Scientist: The target is a DinB family protein from a Flavobacteriales bacterium: MNAWGRPEAKEFAPYYKTYIDQCSGDDVFAALEGAERERSKITRLITDELALFSYGPGKWRLVDVLQHLIDCERVFAYRAMRIARGDGTPLPGFDENAYAEIASGTTRRLNDVVEEMGLLRRSTVALFKGLVPKDAIRIGTASGNPFSVRTLGWAIAGHELHHVRIINERYLDHGNT

The starting minibinder is: MSLPELTEADRRLYRELRRLARAAKENPEALAEALRKNKAKDPDAFSRVVNRMIEDGELPTGYDYGLSPADDSGGIPV

Co-folded model of the target and the binder:
């Protein structure tokens, strides 16, 4: 039995099903690797000009979507670490739109953002690989809702796949000729 | 495992959002605006209430509410 298999429905807030369902398979490490592979396919297609593209009023620039993925993965990995340590402290939520607004006040080089995504994923994978199987199902509280450690790994992967789909549909397949 | 108990303030928010959700065919913008404002005001209360509404069948499971200005997603629950 793989302790890092898909979480049961009671291990996560119902909304997270949206992200977990983006992933296939029954191994969180394979899901994280697969999501990174799919994201890498699209980041290789992003030019410096496209990185600054927004497909409509009030929509994020593509590079800001990538920064949003970084911010969320960092928060989810932090939550996973604390819950894996048996820390029962309720962990606060955050407004990712407010974070993106502040982050968008800076234009980072695309290569620096993509490099950070890779470094962060190595850190995330190392975190989960350093845990014993019984830690995977430990339950904590984040944003007022219960979550298992393994759910947060699946959410990282699924949230990335969700945005990969949006980038393909709205930024790359926009038909901006 | 079950979702956490709602506070009295959470129950007031639940009732308001439920009213807007049930009227959303006539006024979808009112629901969208209320979701956006309450997420910004108190992400924890927003997450508790929205997840309870999904569990109760008052909001669809897996529905992308299009609440984020960036990408048409409903935003990630915080």
């Amino acid at each position: 039995m793989n302790a890092w298999g898909r979480p049961e429905a009671k291990e996560f807030a119902p909304y997270y099903k949206t992200y977990i369902d983006q992933c296939s398979g029954d191994d969180v490490f394979a899901a994280l690797e697969g999501a990174e592979r799919e994201r890498s396919k699209i980041t290789r297609l992003i030019t410096d000009e496209l990185a600054l593209f927004s497909y409509g009023p009030g929509k994020w620039r593509l590079v800001d979507v990538l920064q949003h993925l970084i911010d969320c993965e960092r928060v989810f990995a932090y939550r996973a670490m604390r819950i894996a340590r048996g820390d029962g402290t309720p962990l606060p939520g955050f407004d990712e739109n407010a974070y993106a607004e502040i982050a968008s006040g800076t234009t980072r080089r695309l290569n620096d953002v993509v490099e950070e995504m890779g470094l962060l994923r190595r850190s995330t994978v190392a975190l989960f690989k350093g845990l014993v199987p019984k830690d995977a199902i430990r339950i904590g509280t984040a944003s007022g809702n219960p979550f298992s450690v393994r759910t947060l790994g699946w959410a990282i992967a699924g949230h990335e796949l969700h945005h990969v789909r949006i980038i393909n549909e709205r930024y790359l397949d926009h038909g901006n000729t | 495992m079950s979702l956490p108990e709602l506070t009295e303030a959470d129950r007031r928010l639940y009732r308001e959002l439920r009213r807007l959700a049930r009227a959303a065919k006539e006024n979808p913008e009112a629901l969208a605006e209320a979701l956006r404002k309450n997420k910004a005001k108190d992400p924890d209360a927003f997450s508790r209430v929205v997840n309870r509404m999904i569990e109760d069948g008052e909001l669809p499971t897996g529905y992308d509410y299009g609440l984020s200005p960036a990408d048409d997603s409903g935003g990630i629950p915080v």

Colleague: All the structures and binding effects we discuss are computed predictions, not measurements.

Scientist: The first trial changes the binder's leucine 3 to glutamate and serine 68 to isoleucine. Leu3 rests on target Pro14, while Ser68 grazes target Trp60 and Asn97. What happens?

Colleague: The pair is disfavored by the calculation, and no reliable pose emerges. Putting a charge in place of a nonpolar contact may hurt, but either edit could be responsible. The starting design remains the running best.

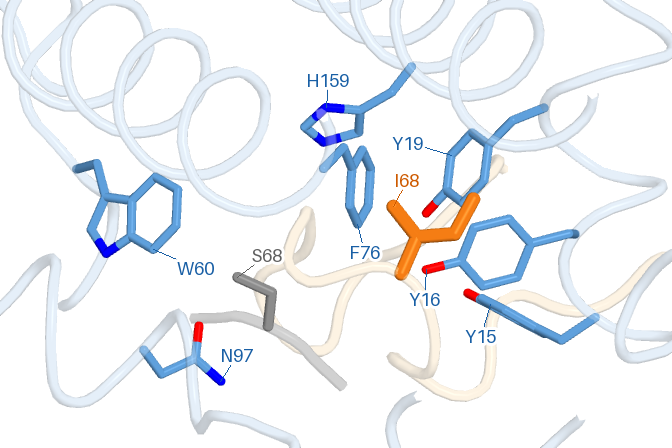
Serine 68 to isoleucine near target Trp60 and Asn97, with the old side chain gray, the new one orange and target residues blue. Throughout, dashed lines are the polar contacts of just the one model drawn; the description keeps to bonds found in a majority of the models.

Scientist: What about valine 78 to lysine? This last binder residue only brushes target Glu96.

Colleague: That is expected to reduce affinity, and the binder's placement becomes uncertain. A lysine might seem to suit Glu96, but the aromatic residues nearby probably prefer a nonpolar neighbor.

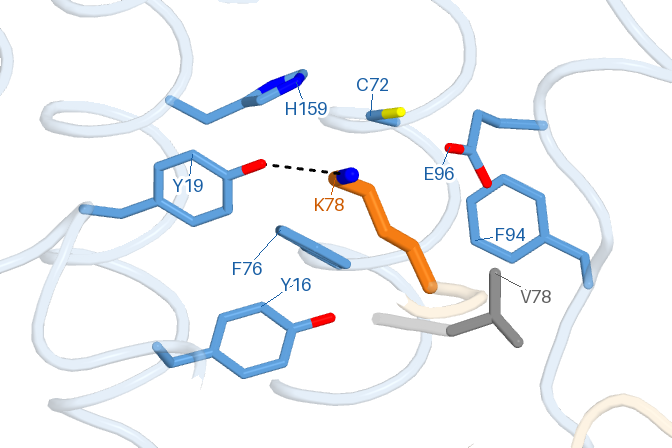
Valine 78 to lysine near target Phe76, Phe94 and Glu96.

Scientist: Next is serine 47 to asparagine, in the binder's third helix. The serine hydrogen-bonds to target Asn145 and the backbone of Ser143.

Colleague: Predicted affinity hardly moves, so the serine stays. Asn47 bonds to Ser143 and, through backbone, to Asn145, suggesting that another compact polar residue can do the job.

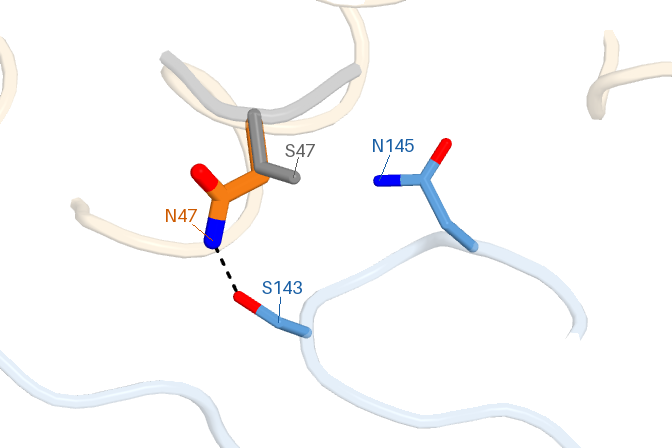
Serine 47 to asparagine beside target Ser143 and Asn145.

Scientist: And serine 47 to glutamine, with aspartate 44 to alanine? Asp44 bonds to the backbone of target Gly93 and packs against Ser143.

Colleague: The calculation strongly disfavors this and finds no dependable pose. Alanine cannot make that side-chain hydrogen bond, and glutamine may be too long, though their effects can't be separated.

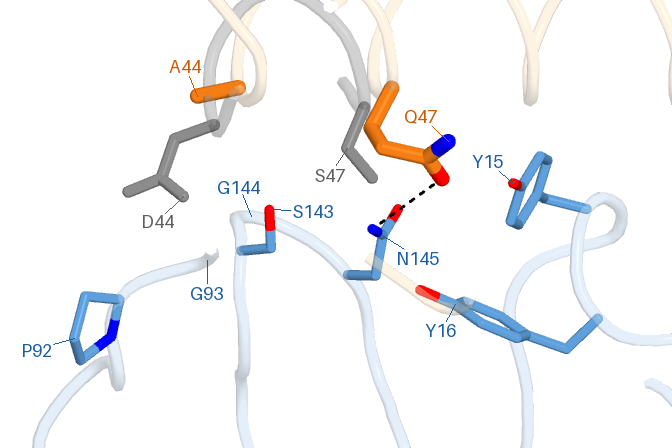
Serine 47 to glutamine and aspartate 44 to alanine near target Gly93, Ser143 and Asn145.

Scientist: How does aspartate 71 to glutamine fare? This loop residue lightly touches target Tyr55, Lys59 and Ile166.

Colleague: The calculation is essentially indifferent, and the edit isn't kept. Gln71 packs against Lys59, while binder Tyr65 leaves target Tyr15. The charge at 71 seems to matter little.

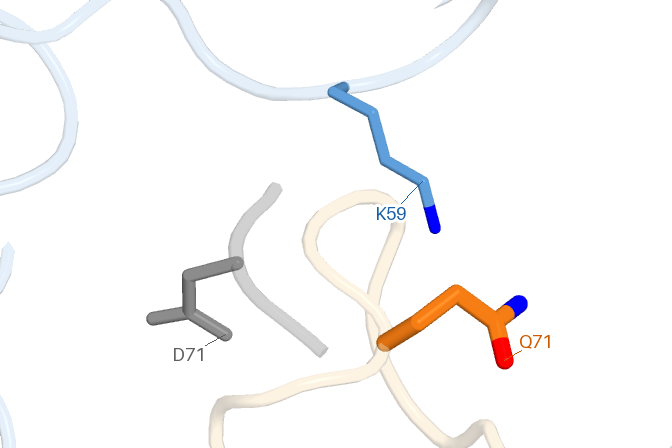
Aspartate 71 to glutamine beside target Lys59.

Scientist: Now serine 47 to asparagine returns, with asparagine 51 to glycine. Asn51 lies against target Ala13 and Pro14 and bonds to the backbone of Tyr15.

Colleague: Affinity is expected to fall, with no trustworthy pose. Since Asn47 alone is neutral, suspicion falls on the glycine, which removes the side chain and may loosen the helix.

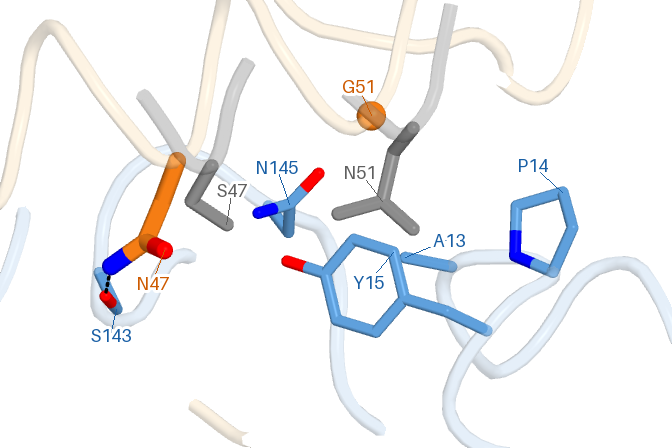
Serine 47 to asparagine and asparagine 51 to glycine near target Pro14, Tyr15 and Ser143.

Scientist: Take proline 43 to phenylalanine with alanine 70 to glycine. Pro43 sits on target Gly93 and Phe94, and Ala70 touches Trp60 and makes a backbone bond to Tyr55.

Colleague: Together they are disfavored by the calculation, which can't place the binder with confidence. The phenyl ring may crowd the surface, or glycine may make the loop too flexible.

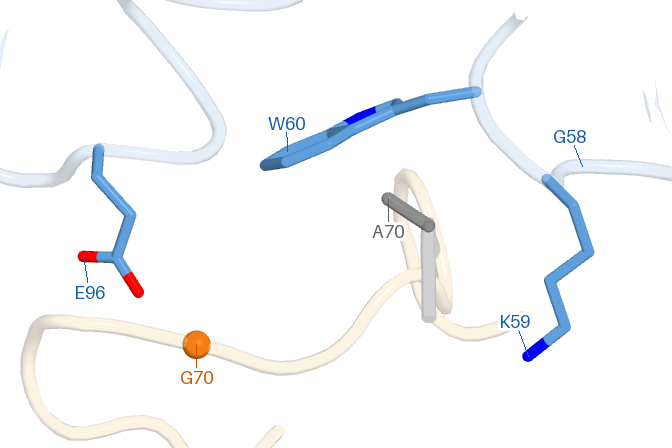
Alanine 70 to glycine near target Lys59 and Trp60.

Scientist: What of glycine 62 to glutamate with aspartate 72 to glutamate? Gly62 skims target Thr18, and Asp72 forms a salt bridge with target Arg170.

Colleague: This pair is expected to enhance affinity and becomes the running best. Glu62 still only skims Thr18. Glu72 trades the salt bridge for packing on target Ile166 and a backbone bond to His162, and binder Lys39 gains contact with target Asp95. The loop may settle better, but neither edit can claim the credit.

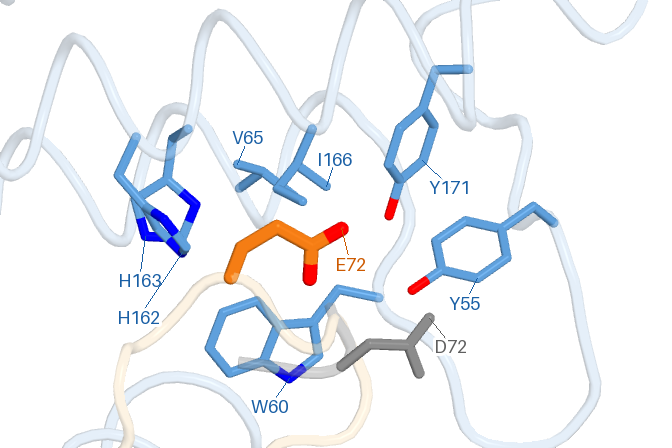
Aspartate 72 to glutamate near target His162 and Ile166.

Scientist: On that design, consider aspartate 44 to arginine and glycine 74 to aspartate. Asp44 still bonds to target Gly93, and Gly74 makes backbone bonds to target Tyr15 and Tyr19.

Colleague: They are expected to reduce affinity sharply, and no convincing pose remains. Arginine reverses the charge and adds bulk, while position 74 may lack room for a side chain. Either could explain it.

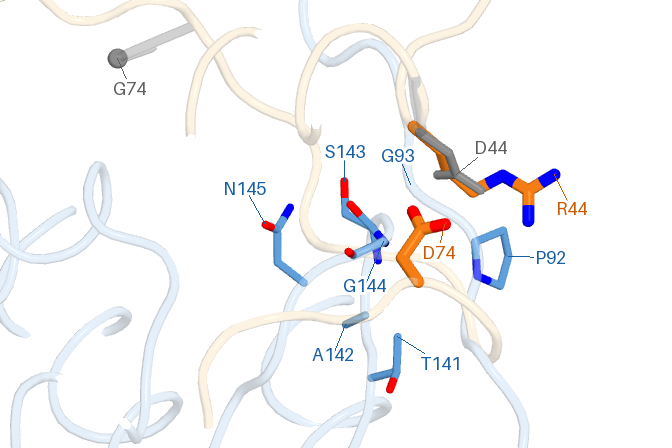
Glycine 74 to aspartate and aspartate 44 to arginine, with target Pro92, Gly93 and Ser143 shown.

Scientist: Then proline 77 to valine? The proline touches target Glu96 and has a backbone bond to Tyr16.

Colleague: The calculation favors it, so it joins the running best. Val77 packs on target Tyr15 and Tyr16 and makes a backbone bond to Tyr19, while binder Ile76 gains one to Tyr15. Removing the proline ring frees a backbone NH and probably lets the tail fit along these tyrosines.

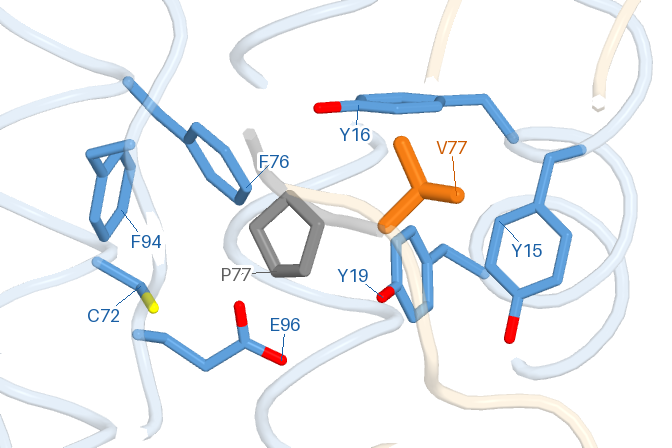
Proline 77 to valine among target Tyr15, Tyr16 and Tyr19.

Scientist: Next come lysine 41 to isoleucine and glycine 75 to aspartate. Lys41, in the second helix, has no lasting target contact, and Gly75 makes a backbone bond to target Tyr15.

Colleague: Predicted affinity rises, and both edits are carried forward. Ile41 also makes no lasting contact. Asp75 hydrogen-bonds to target Tyr19, His68, His159, His162 and His163. A carboxylate suits these hydrogen-bond donors, perhaps outweighing the like charge of target Glu96 nearby. That is the likelier explanation, although the edits aren't tested separately.

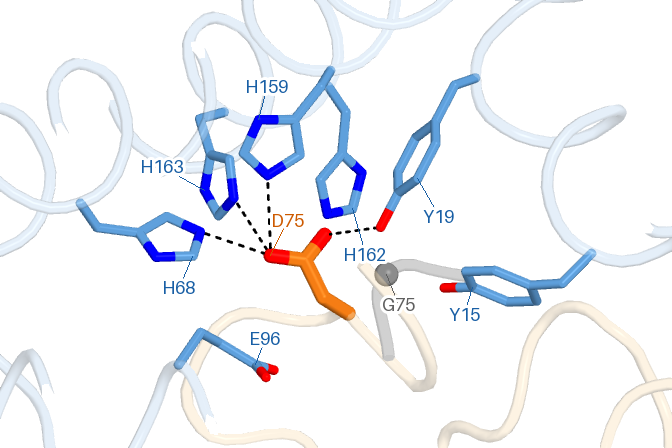
Glycine 75 to aspartate near target Tyr19, His68, His159, His162 and His163.

Scientist: How about asparagine 51 to valine with leucine 67 to threonine? Asn51 keeps its earlier contacts and also touches target Asn145, whereas Leu67 has no stable partner.

Colleague: That is heavily disfavored by the calculation. Thr67 finds no partner either. Val51 packs on target Pro14 and Tyr15 but loses the hydrogen bond, and binder Leu3, Ile54 and Thr61 lose their packing on that stretch of the target. Nonpolar contact may be a poor substitute for the amide, though Thr67 could contribute.

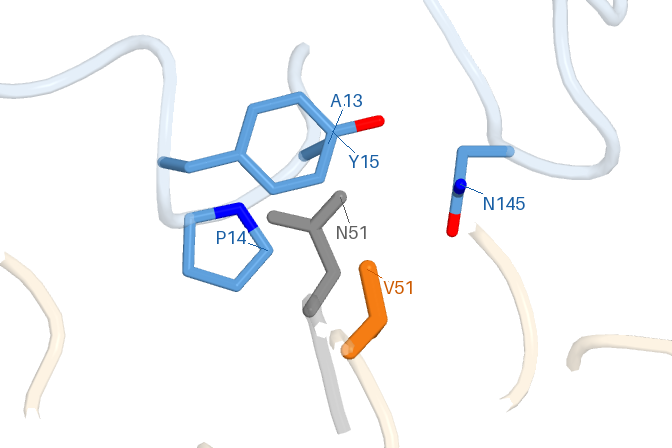
Asparagine 51 to valine beside target Ala13, Pro14, Tyr15 and Asn145.

Scientist: And asparagine 51 to tyrosine alone, from those same contacts?

Colleague: A large drop in affinity is expected, and the pose is unresolved. This isolates position 51. With the glycine and valine trials, it suggests that the site needs both asparagine's modest size and its bond to the target's Tyr15 backbone.

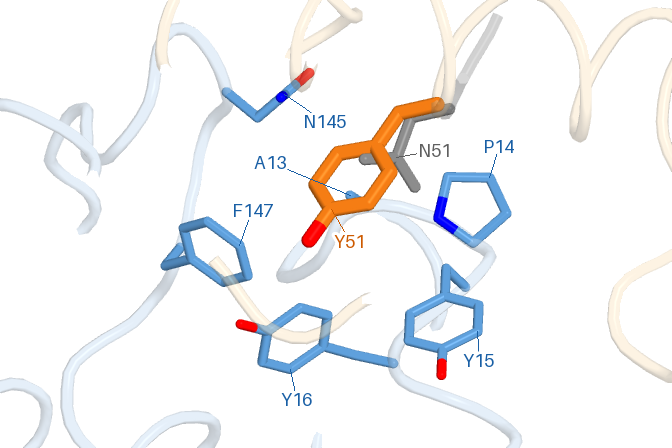
Asparagine 51 to tyrosine near target Pro14, Tyr15 and Asn145.

Scientist: What follows from methionine 1 to leucine and serine 73 to histidine? Met1 lies against target Lys10, and Ser73 against target Trp60.

Colleague: Expected affinity is about level, so neither is adopted. Leu1 only grazes Lys10, and His73 keeps the Trp60 contact. Both positions seem tolerant, unless the effects cancel.

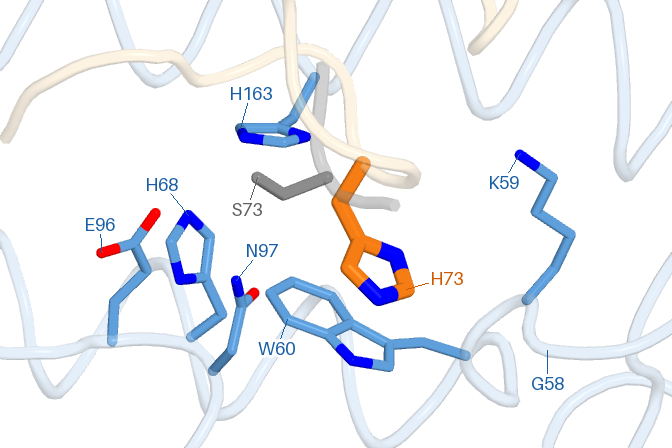
Serine 73 to histidine near target Trp60 and Glu96.

Scientist: Suppose we change aspartate 75 to glutamate, where it bonds to target Tyr19 and the histidine cluster.

Colleague: The calculation has no real preference, and aspartate stays. Glu75 loses the bond to His162 but keeps the others and packs on Tyr19. The carboxylate appears to matter more than its exact reach.

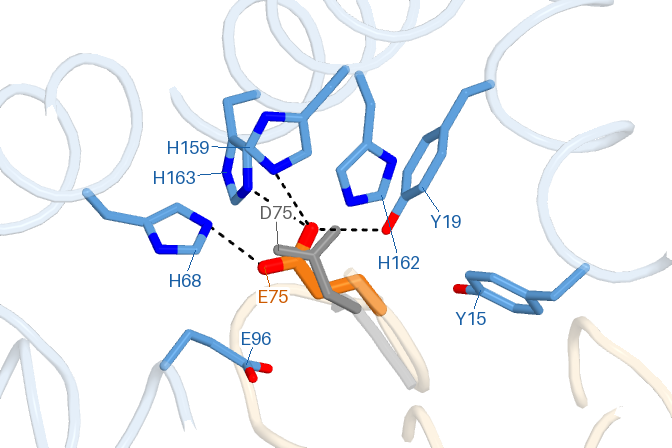
Aspartate 75 to glutamate among target Tyr19, His68, His159 and His163.

Scientist: Now glutamate 72 to alanine with isoleucine 76 to leucine. Glu72 by this point rests on target Trp60, and Ile76 packs on target Tyr15 and makes a backbone bond to it.

Colleague: These are favored by the calculation and enter the running best. Ala72 and Leu76 keep the same partners, so the contacts don't explain the gain. Position 72 apparently needs no acid here.

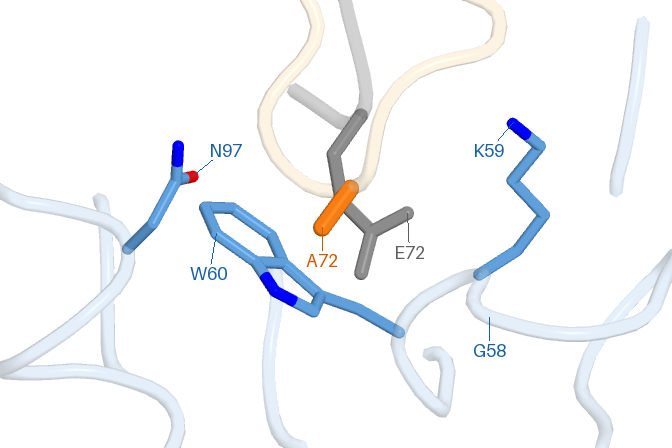
Glutamate 72 to alanine near target Lys59 and Trp60.

Scientist: What about isoleucine 54 to valine and valine 78 to proline? Ile54 packs on target Pro14 and Tyr15. Val78 now nestles against target Cys72, Phe76, Phe94 and Glu96, with backbone bonds to Tyr16 and Arg79.

Colleague: The pair is expected to reduce affinity and is set aside. The shorter Val54 loses Tyr15. Pro78 loses Cys72 and its backbone bonds, and binder Val77 no longer bonds to target Tyr19. Reduced helix packing and a constrained tail are both plausible causes.

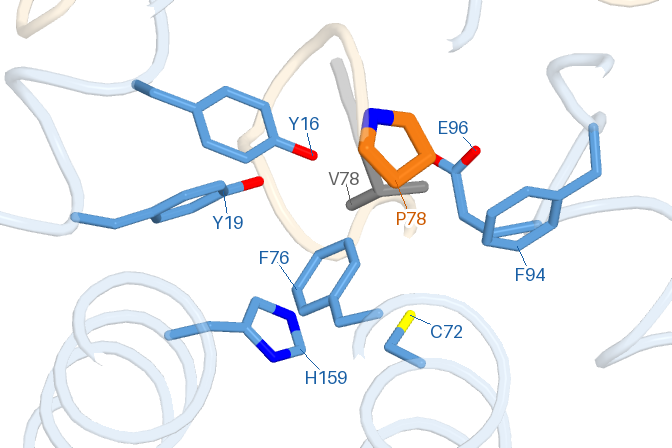
Valine 78 to proline near target Tyr16, Cys72, Phe76 and Phe94.

Scientist: Which design comes out best overall?

Colleague: The one carrying Ile41, Glu62, Ala72, Asp75, Leu76 and Val77. It is strongly favored over the start by the calculation, and its interface is modelled with confidence: MSLPELTEADRRLYRELRRLARAAKENPEALAEALRKNKAIDPDAFSRVVNRMIEDGELPTEYDYGLSPADASGDLVV

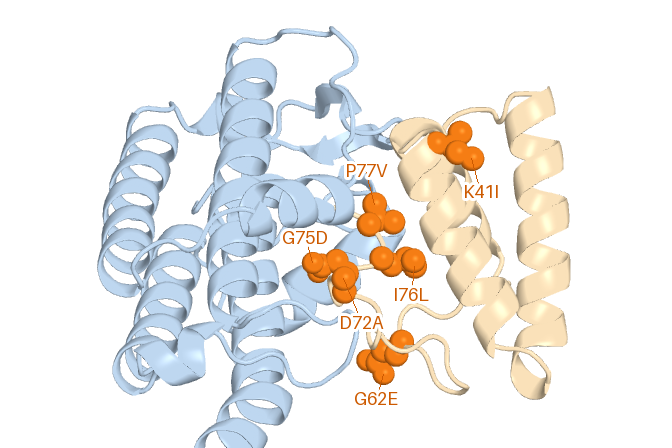
The final complex, with the target pale blue, the binder pale orange and side chains that differ from the start as orange spheres.

Scientist: So what does this target want from a binder?

Colleague: The predictions favor a helix and a tail working together. On the binder's third helix, they favor Asp44 against target Gly93, a compact polar residue at 47 for Ser143 and Asn145, and above all Asn51 for the Tyr15 backbone. Pro43 and Ile54 add packing, and Lys39, on the preceding helix, pairs with target Glu96.

In the tail, they favor an acid at 75 facing the target's histidines and Tyr19. Aliphatic residues at 76 to 78 pack on target Tyr15, Phe76 and Phe94, with their backbone free to hydrogen-bond.

They argue against a bulky ring at 51, lysine at 78 and proline at 77. Glycine or valine at 51, proline at 78, aspartate at 74 and replacements for Asp44 also look unfavorable, although that evidence comes from paired edits.